Nanobody variants against a DUF6957 domain-containing protein

Target, the DUF6957 domain-containing protein: MASVQEPDFMKGPRTPLEGLTGTSEARALAVERFPKKPYCLVRDWTIFRIEVTRDELFKCHAAGQLPMILFAHNVAEDSQGRFERGDWARSSMCTGFHDGVAFETRNTVYVLIGPGHEQLASLKDVFSLF

Starting nanobody: DVQLVESGGGLVQPGGSLRLSCAASGFTLNDYTFGWFRQAPGKEREFIGAIDWEYGIPYYAVSEKGRFTISRDNSKNTLYLQMNSLRPEDTAVYYCAAVDSEGRPRDIRAYDYWGQGTLVTVSS

Backbone model:
Amino acid sequence: MASVQEPDFMKGPRTPLEGLTGTSEARALAVERFPKKPYCLVRDWTIFRIEVTRDELFKCHAAGQLPMILFAHNVAEDSQGRFERGDWARSSMCTGFHDGVAFETRNTVYVLIGPGHEQLASLKDVFSLF
Amino acid sequence: DVQLVESGGGLVQPGGSLRLSCAASGFTLNDYTFGWFRQAPGKEREFIGAIDWEYGIPYYAVSEKGRFTISRDNSKNTLYLQMNSLRPEDTAVYYCAAVDSEGRPRDIRAYDYWGQGTLVTVSS
């Protein structure tokens, strides 16, 4: 079964967010702002804000990261071919979130298209989605 | 120059336990998720589970029923597969493999690096 059904932990409170209008705009942003970095354009996305203790937050920031992980049900385009169009993707830990539309990790920039959400989650629950 | 080397395979009786090791060298480990796979004779290689190196969180194939545990030791650059309550149908070559931390660890085709495998035989 494809990713039609949401896991129970994703059914909690969510805050609506909005990305860019379409694929052409998203690709242009990725190429112009991150010309040397792999990109992944995504739809139907959720930013998980990771529940962390104070010590965990300190470690996250010391690593140059934010306690956020992106999950998307629908990859529109992946510059490296890691994902087929229409497949899901889960990022690693965020290293920067730019203008509310560019979710950067150590090795990838994810550009957000259309409506999405953010919500709280544990790191364990998010990794279970893979 | 990256390398994955499995060890710990062998002959074990039904109901027994084995711990497999996979030594990783040459990797920037925090950029990778490491998976365990197995291939029984005449069957396709199948996903057992994986672990994200940076945060050390394991996760398993949907079909896995809790007999196997994945862990890693950051100080030894080694991941482990603890197998308990072994059955004859667990007889297979077991492989460790590495995929980008943002890859799809359940998809065998996503894995770029593979160990040579270690044979586990469960038999009386």

The site combines a hydrophobic patch (target M93, L123, F127 and F130) with a cluster of hydroxyl groups (target S92, T105, T108 and Y110) and several charged loop residues. In the starting binder, CDR2 covers much of the patch, while E102 of CDR3 hydrogen-bonds to the cluster. Salt bridges join binder D31 and E54 to target R106, binder E102 to target R82, and binder R104 to target D87.

All structures and outcomes here come from computation rather than experiment. Each chain is numbered sequentially, without an antibody numbering scheme. Substitutions are always in the binder, and each mutant is built on the best design so far.

Introduced into the starting design, S101E+R106N produces a predicted loss in binding. In CDR3, E101 rests against target S92 but lacks the backbone hydrogen bond that S101 makes to target R90. Binder N106 lies against target F130, which the arginine only grazes. The added packing may not repay the lost bond, and neither substitution is kept.

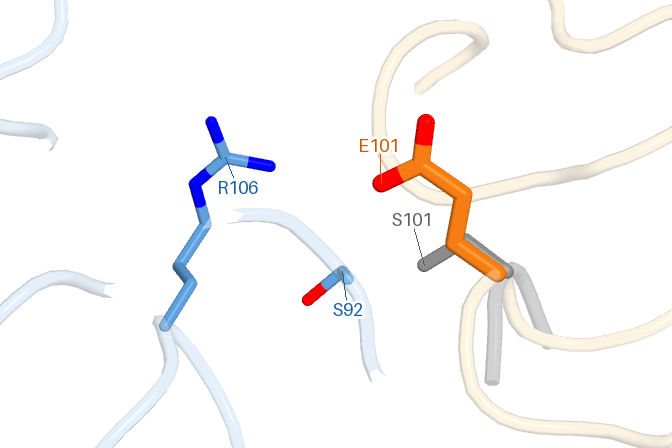
S101E near target S92 and R106, with the old side chain in gray, the new one in orange and target residues in blue. Dashes in these pictures mark polar contacts in a single prediction; some don't hold up in repeat predictions, and the text doesn't count them.

In comparison to the starting design, the binder carrying Y59M+R106G shows a large gain in predicted affinity. In CDR2, Y59 contacts target F127, whereas M59 reaches both F127 and F130. Framework residue F47 also meets target F130, while binder position 106 stays marginal. A flexible methionine may fit the two rings better, and removing the arginine may give them room. Both substitutions are carried forward.

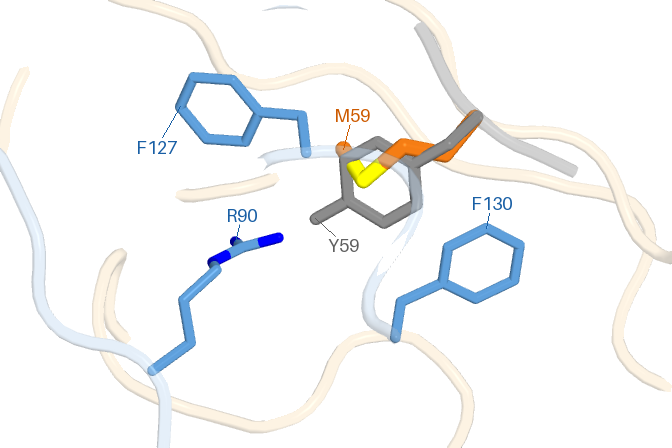
Y59M with target R90, F127 and F130.

The predicted outcome of I57L+R104D is a large loss of binding. Leucine at CDR2 position 57 retains the contacts with target L123 and F127. In CDR3, D104 still touches target W88 but loses the salt bridge to target D87, whose charge it would be expected to repel. Hydrogen bonds from D31 to target N107 and from E54 to target Q65 also disappear.

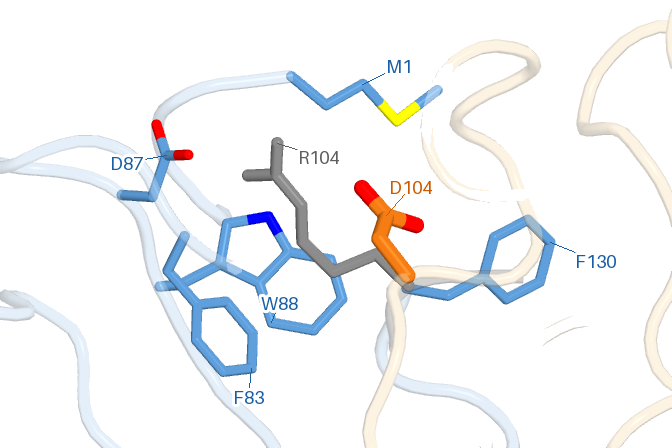
R104D with target F83, D87 and W88.

If P58T+M59Y is introduced into the binder, binding is expected to weaken sharply. CDR2 position 58 has no lasting contact with the target as either residue, and Y59 touches target F127 and F130 just as methionine does. Elsewhere, D31 and E54 lose their hydrogen bonds to target N107 and Q65, and R104 loses its packing against target D87. Replacing a rigid proline or adding a bulky ring may shift how the binder sits.

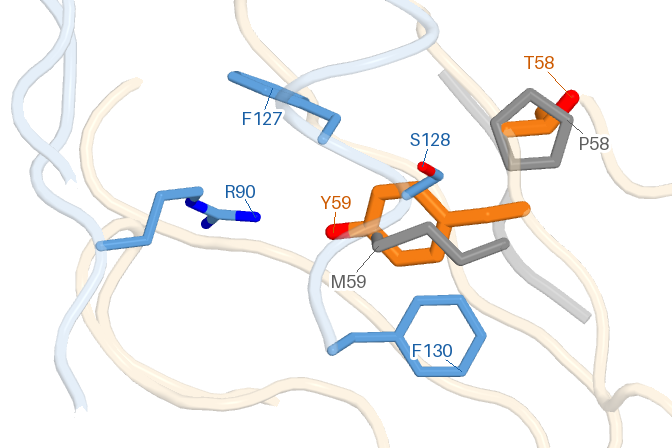
P58T+M59Y with target R90, F127, S128 and F130.

Following I57A+G106E, the target is predicted to be bound far less well than by the best design so far. A57 keeps target F127 but no longer reaches L123, as expected for a smaller side chain. Binder E106 presses against target F130, plausibly an awkward place for a negative charge. D31 loses its bond to target N107, and R104 its packing against target D87.

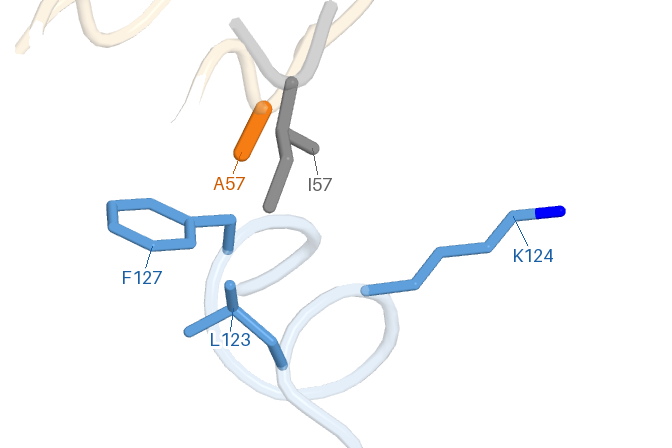
I57A beside target L123, K124 and F127.

With E54L+I57K, modelled binding comes out much weaker than for the best design so far. The mutant cannot be placed reliably on the target, so its contacts are unknown. Leucine cannot reproduce the hydrogen bond from E54 to target Q65 or its salt bridge to target R106, and lysine would bring a charge to the nonpolar surface that I57 covers. Either CDR2 change could be responsible.

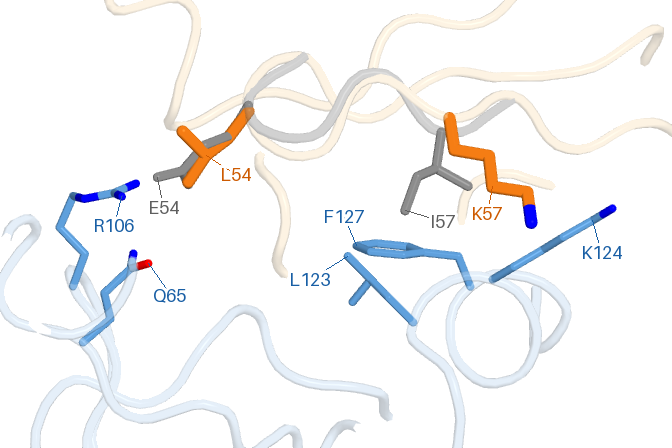
E54L+I57K laid onto the earlier design's pose, with target Q65, R106, L123, K124 and F127.

Introduced into the best design so far, D52I+R104A produces a large predicted loss in binding. No dependable bound arrangement emerges. Before the change, D52 in CDR2 lies against target F127, and R104 contacts target D87 and W88. Alanine has neither the charge nor the reach of arginine, although the branched isoleucine may also fit poorly.

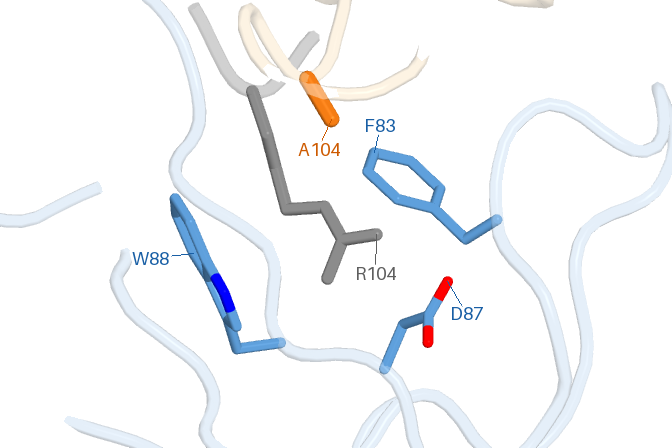
R104A with target F83, D87 and W88.

In comparison to the best design so far, the binder carrying Y55S+E102V shows a large loss of computed affinity. Its position on the target is uncertain, so only the old contacts offer clues. Y55 hydrogen-bonds to target Q65 and covers target M93 and L123, a span that serine is unlikely to match. Valine at 102 has no side-chain oxygen to accept hydrogen bonds from the hydroxyl cluster.

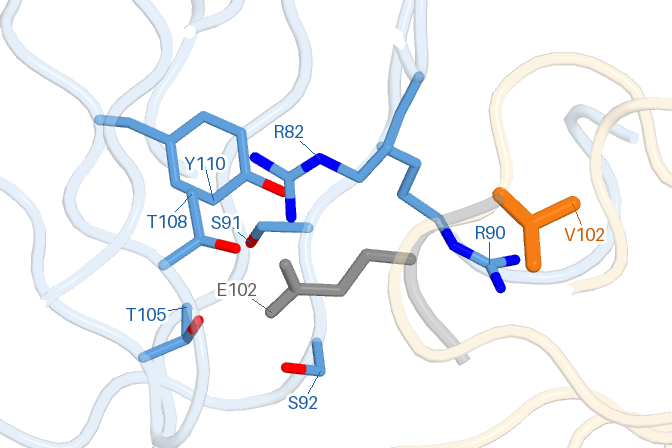
E102V among target S91, S92, T105, T108 and Y110.

The modelled outcome of D100W+E102Q is a loss of binding. In CDR3, W100 settles against target R82 and F83, where aspartate only brushes R82. Q102, however, keeps just the hydrogen bond to target Y110, losing those to S92, T105 and T108. A neutral amide seems a poorer partner for these hydroxyls than a carboxylate.

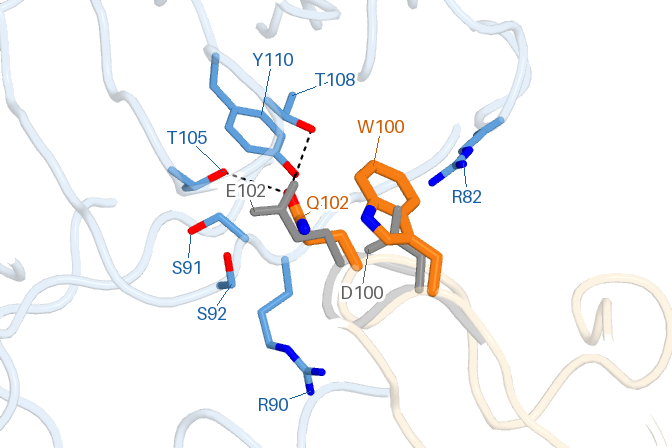
D100W+E102Q with target R82, S92, T105, T108 and Y110.

If D52Y+G103L is introduced, binding is predicted to improve. Y52 keeps the contact with target F127, adds one with target S92 and hydrogen-bonds to the backbone of target M93. L103 lies against target R82 and F83, where glycine makes no stable contact. Both larger side chains appear to fill unused space, although E102 gives up its packing against target S91 and S92. This mutant becomes the best design so far.

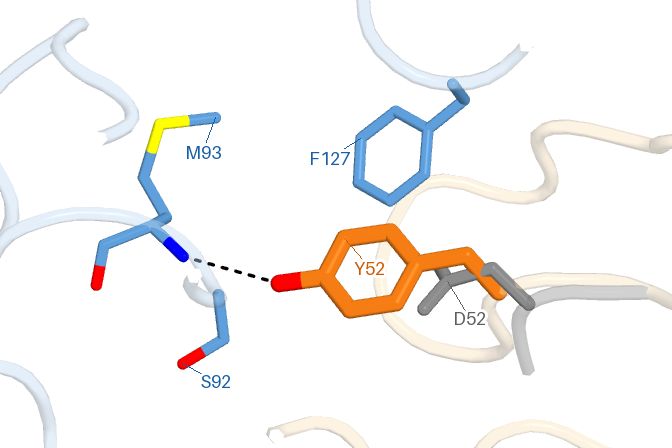
D52Y with target S92, M93 and F127.

Following N30D+M59Y, the target is expected to be bound much more weakly. In CDR1, position 30 keeps its backbone hydrogen bond to target R106. Y59 leaves target F127 for S128 and bonds to the backbone of target F130, while F47 loses contact with that residue. Y52 loses target S92 and M93, although E102 regains contacts in the hydroxyl cluster. Tyrosine at 59 may be disturbing its aromatic neighbours.

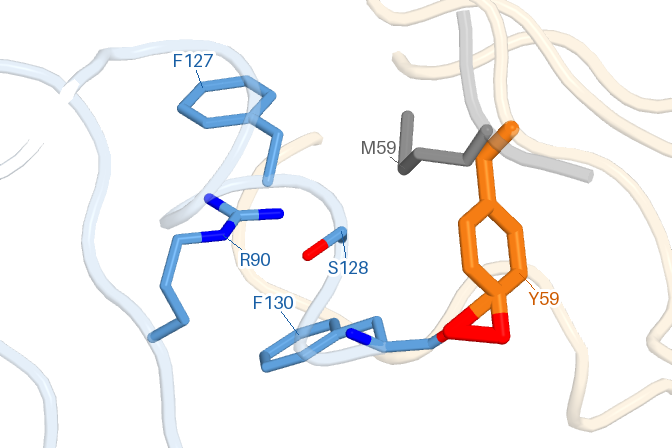
M59Y with target R90, F127, S128 and F130.

With I57P+S101P, predicted binding comes out far weaker than for the best design so far. P57 touches target K124 as well as L123 and F127, and P101 sits closer against target S92. Y55 gains target F127 and D100 a salt bridge to target R82, but hydrogen bonds from D31 to target N107 and from Y52 to target M93 vanish. These mixed changes do not explain so large a loss; the prolines may strain their loops.

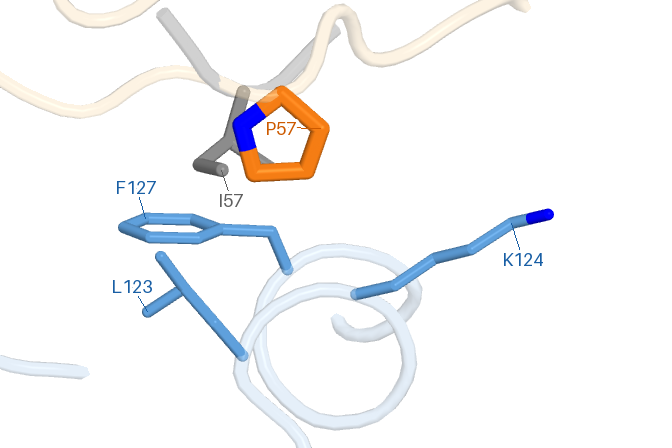
I57P beside target L123, K124 and F127.

Introduced into the best design so far, E102D+P105A produces a predicted gain in binding. D102 keeps the hydrogen bonds to target S92, T105 and Y110 and adds bonds to target T108 and the S92 backbone. A105 largely gives up the contact that proline makes with target F130. Nearby, D100 bonds to target N107 and the S101 backbone to target R90, while CDR1 loses its links to target R106 and N107. A shorter acid and a freer backbone may let CDR3 seat more closely. Both substitutions are carried forward.

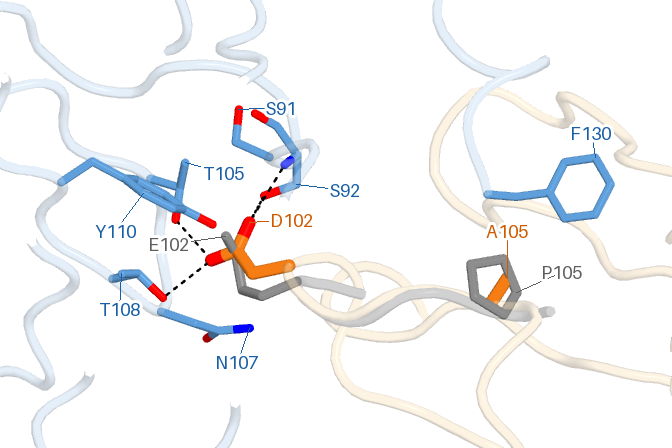
E102D+P105A with target S92, T105, N107, T108, Y110 and F130.

In comparison to the best design so far, the binder carrying Y55R+L103Y shows a loss of predicted affinity. R55 preserves the bond to target Q65 and the contact with L123, but not the contact with M93. Y103 meets target R82 and F83 as leucine does, and D31 regains its salt bridge to target R106. Arginine may cover the hydrophobic patch less well than a ring, though a cost from Y103 cannot be excluded.

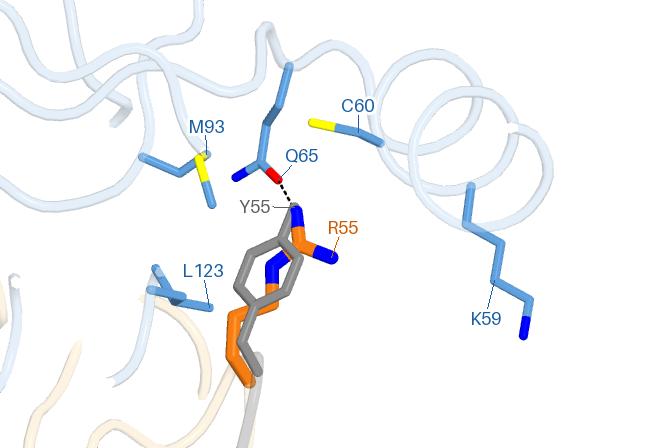
Y55R with target K59, C60, Q65, M93 and L123.

The computed outcome of S101T+D102T is a large loss of binding. T102 makes only glancing contacts and none of the hydrogen bonds of aspartate. T101 trades the backbone bond to target R90 for contact with target S92, which Y52 loses. D100 lets go of target N107, although D31 recovers its links to target R106 and N107. Losing the carboxylate's network is the likeliest cause.

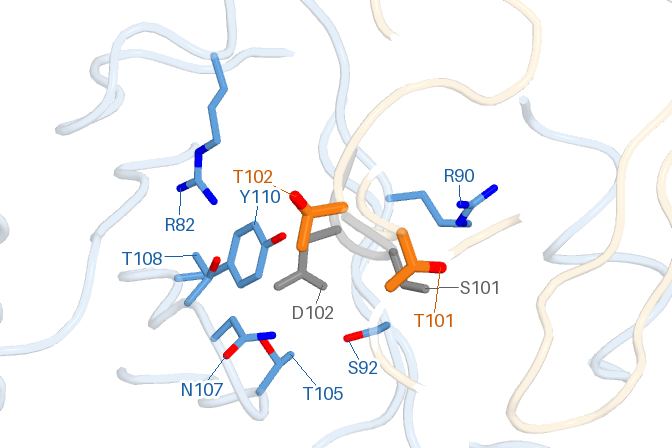
S101T+D102T with target R90, S92, T105, T108 and Y110.

If R104T+G106I is introduced, binding is predicted to weaken greatly. T104 loses the salt bridge to target D87 and only skims target W88. Binder I106 lies against target F130, while F47 loses that contact and M59 loses target F127. This suggests that bulk at 106 competes with existing packing, adding to the cost of the missing charge pair.

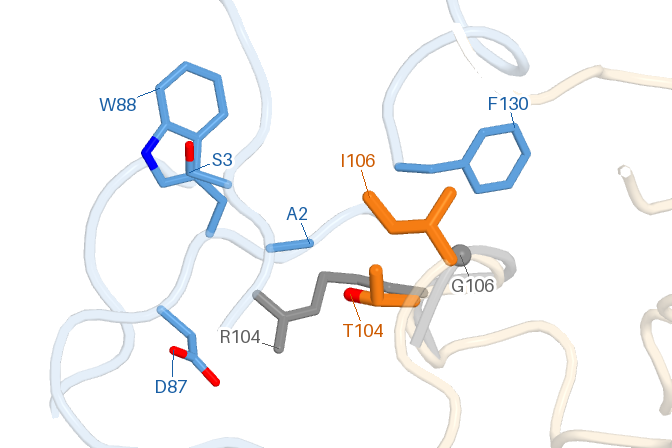
R104T+G106I with target D87, W88 and F130.

Following E54R+D102F, the target is predicted to be bound far less well than by the best design so far. No trustworthy placement is found for this mutant. E54 bonds to target K59 and Q65 and pairs with target R106, which an arginine would probably repel. Phenylalanine would put a large nonpolar ring among the hydroxyls that D102 satisfies.

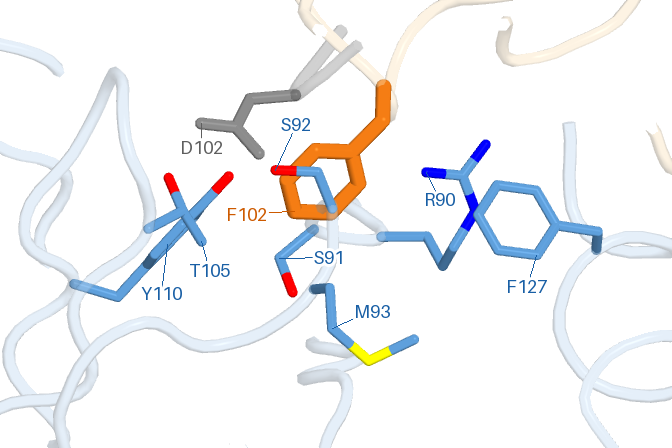
D102F laid onto the earlier design's pose, with target S91, S92, T105 and Y110.

The best design overall carries D52Y+Y59M+E102D+G103L+P105A+R106G. It is predicted to bind far better than the starting nanobody, and its interface is modelled with confidence.

Its sequence: DVQLVESGGGLVQPGGSLRLSCAASGFTLNDYTFGWFRQAPGKEREFIGAIYWEYGIPMYAVSEKGRFTISRDNSKNTLYLQMNSLRPEDTAVYYCAAVDSDLRAGDIRAYDYWGQGTLVTVSS

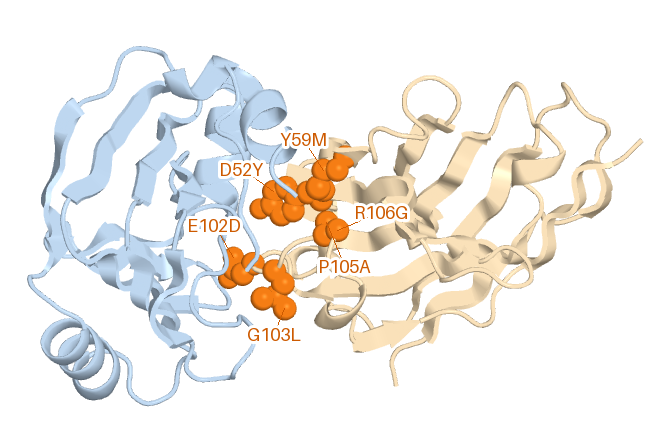
The whole final complex, with the target in pale blue, the binder in pale orange and side chains that differ from the start as orange spheres.

Because the substitutions come in pairs, preferences at single positions are inferences. In CDR3, the predictions favor a carboxylate at binder position 102 for the target's hydroxyl cluster, with aspartate alongside A105 ranking best. They also favor serine at 101, leucine at 103 against target R82 and F83, and arginine at 104 against target D87 and W88. In CDR2, they favor Y52, Y55, I57 and M59 over the hydrophobic patch, supported by framework F47, with an acidic E54 facing target R106. Glycine at binder position 106 appears to leave room for the packing around target F130.

The predictions argue against removing the charge at binder positions 54, 102 or 104, placing charged side chains on the hydrophobic patch, returning tyrosine to 59, or putting prolines at 57 and 101 together. They favor extra packing where the hydrogen bonds to the hydroxyl cluster and the existing cover of the hydrophobic patch largely survive.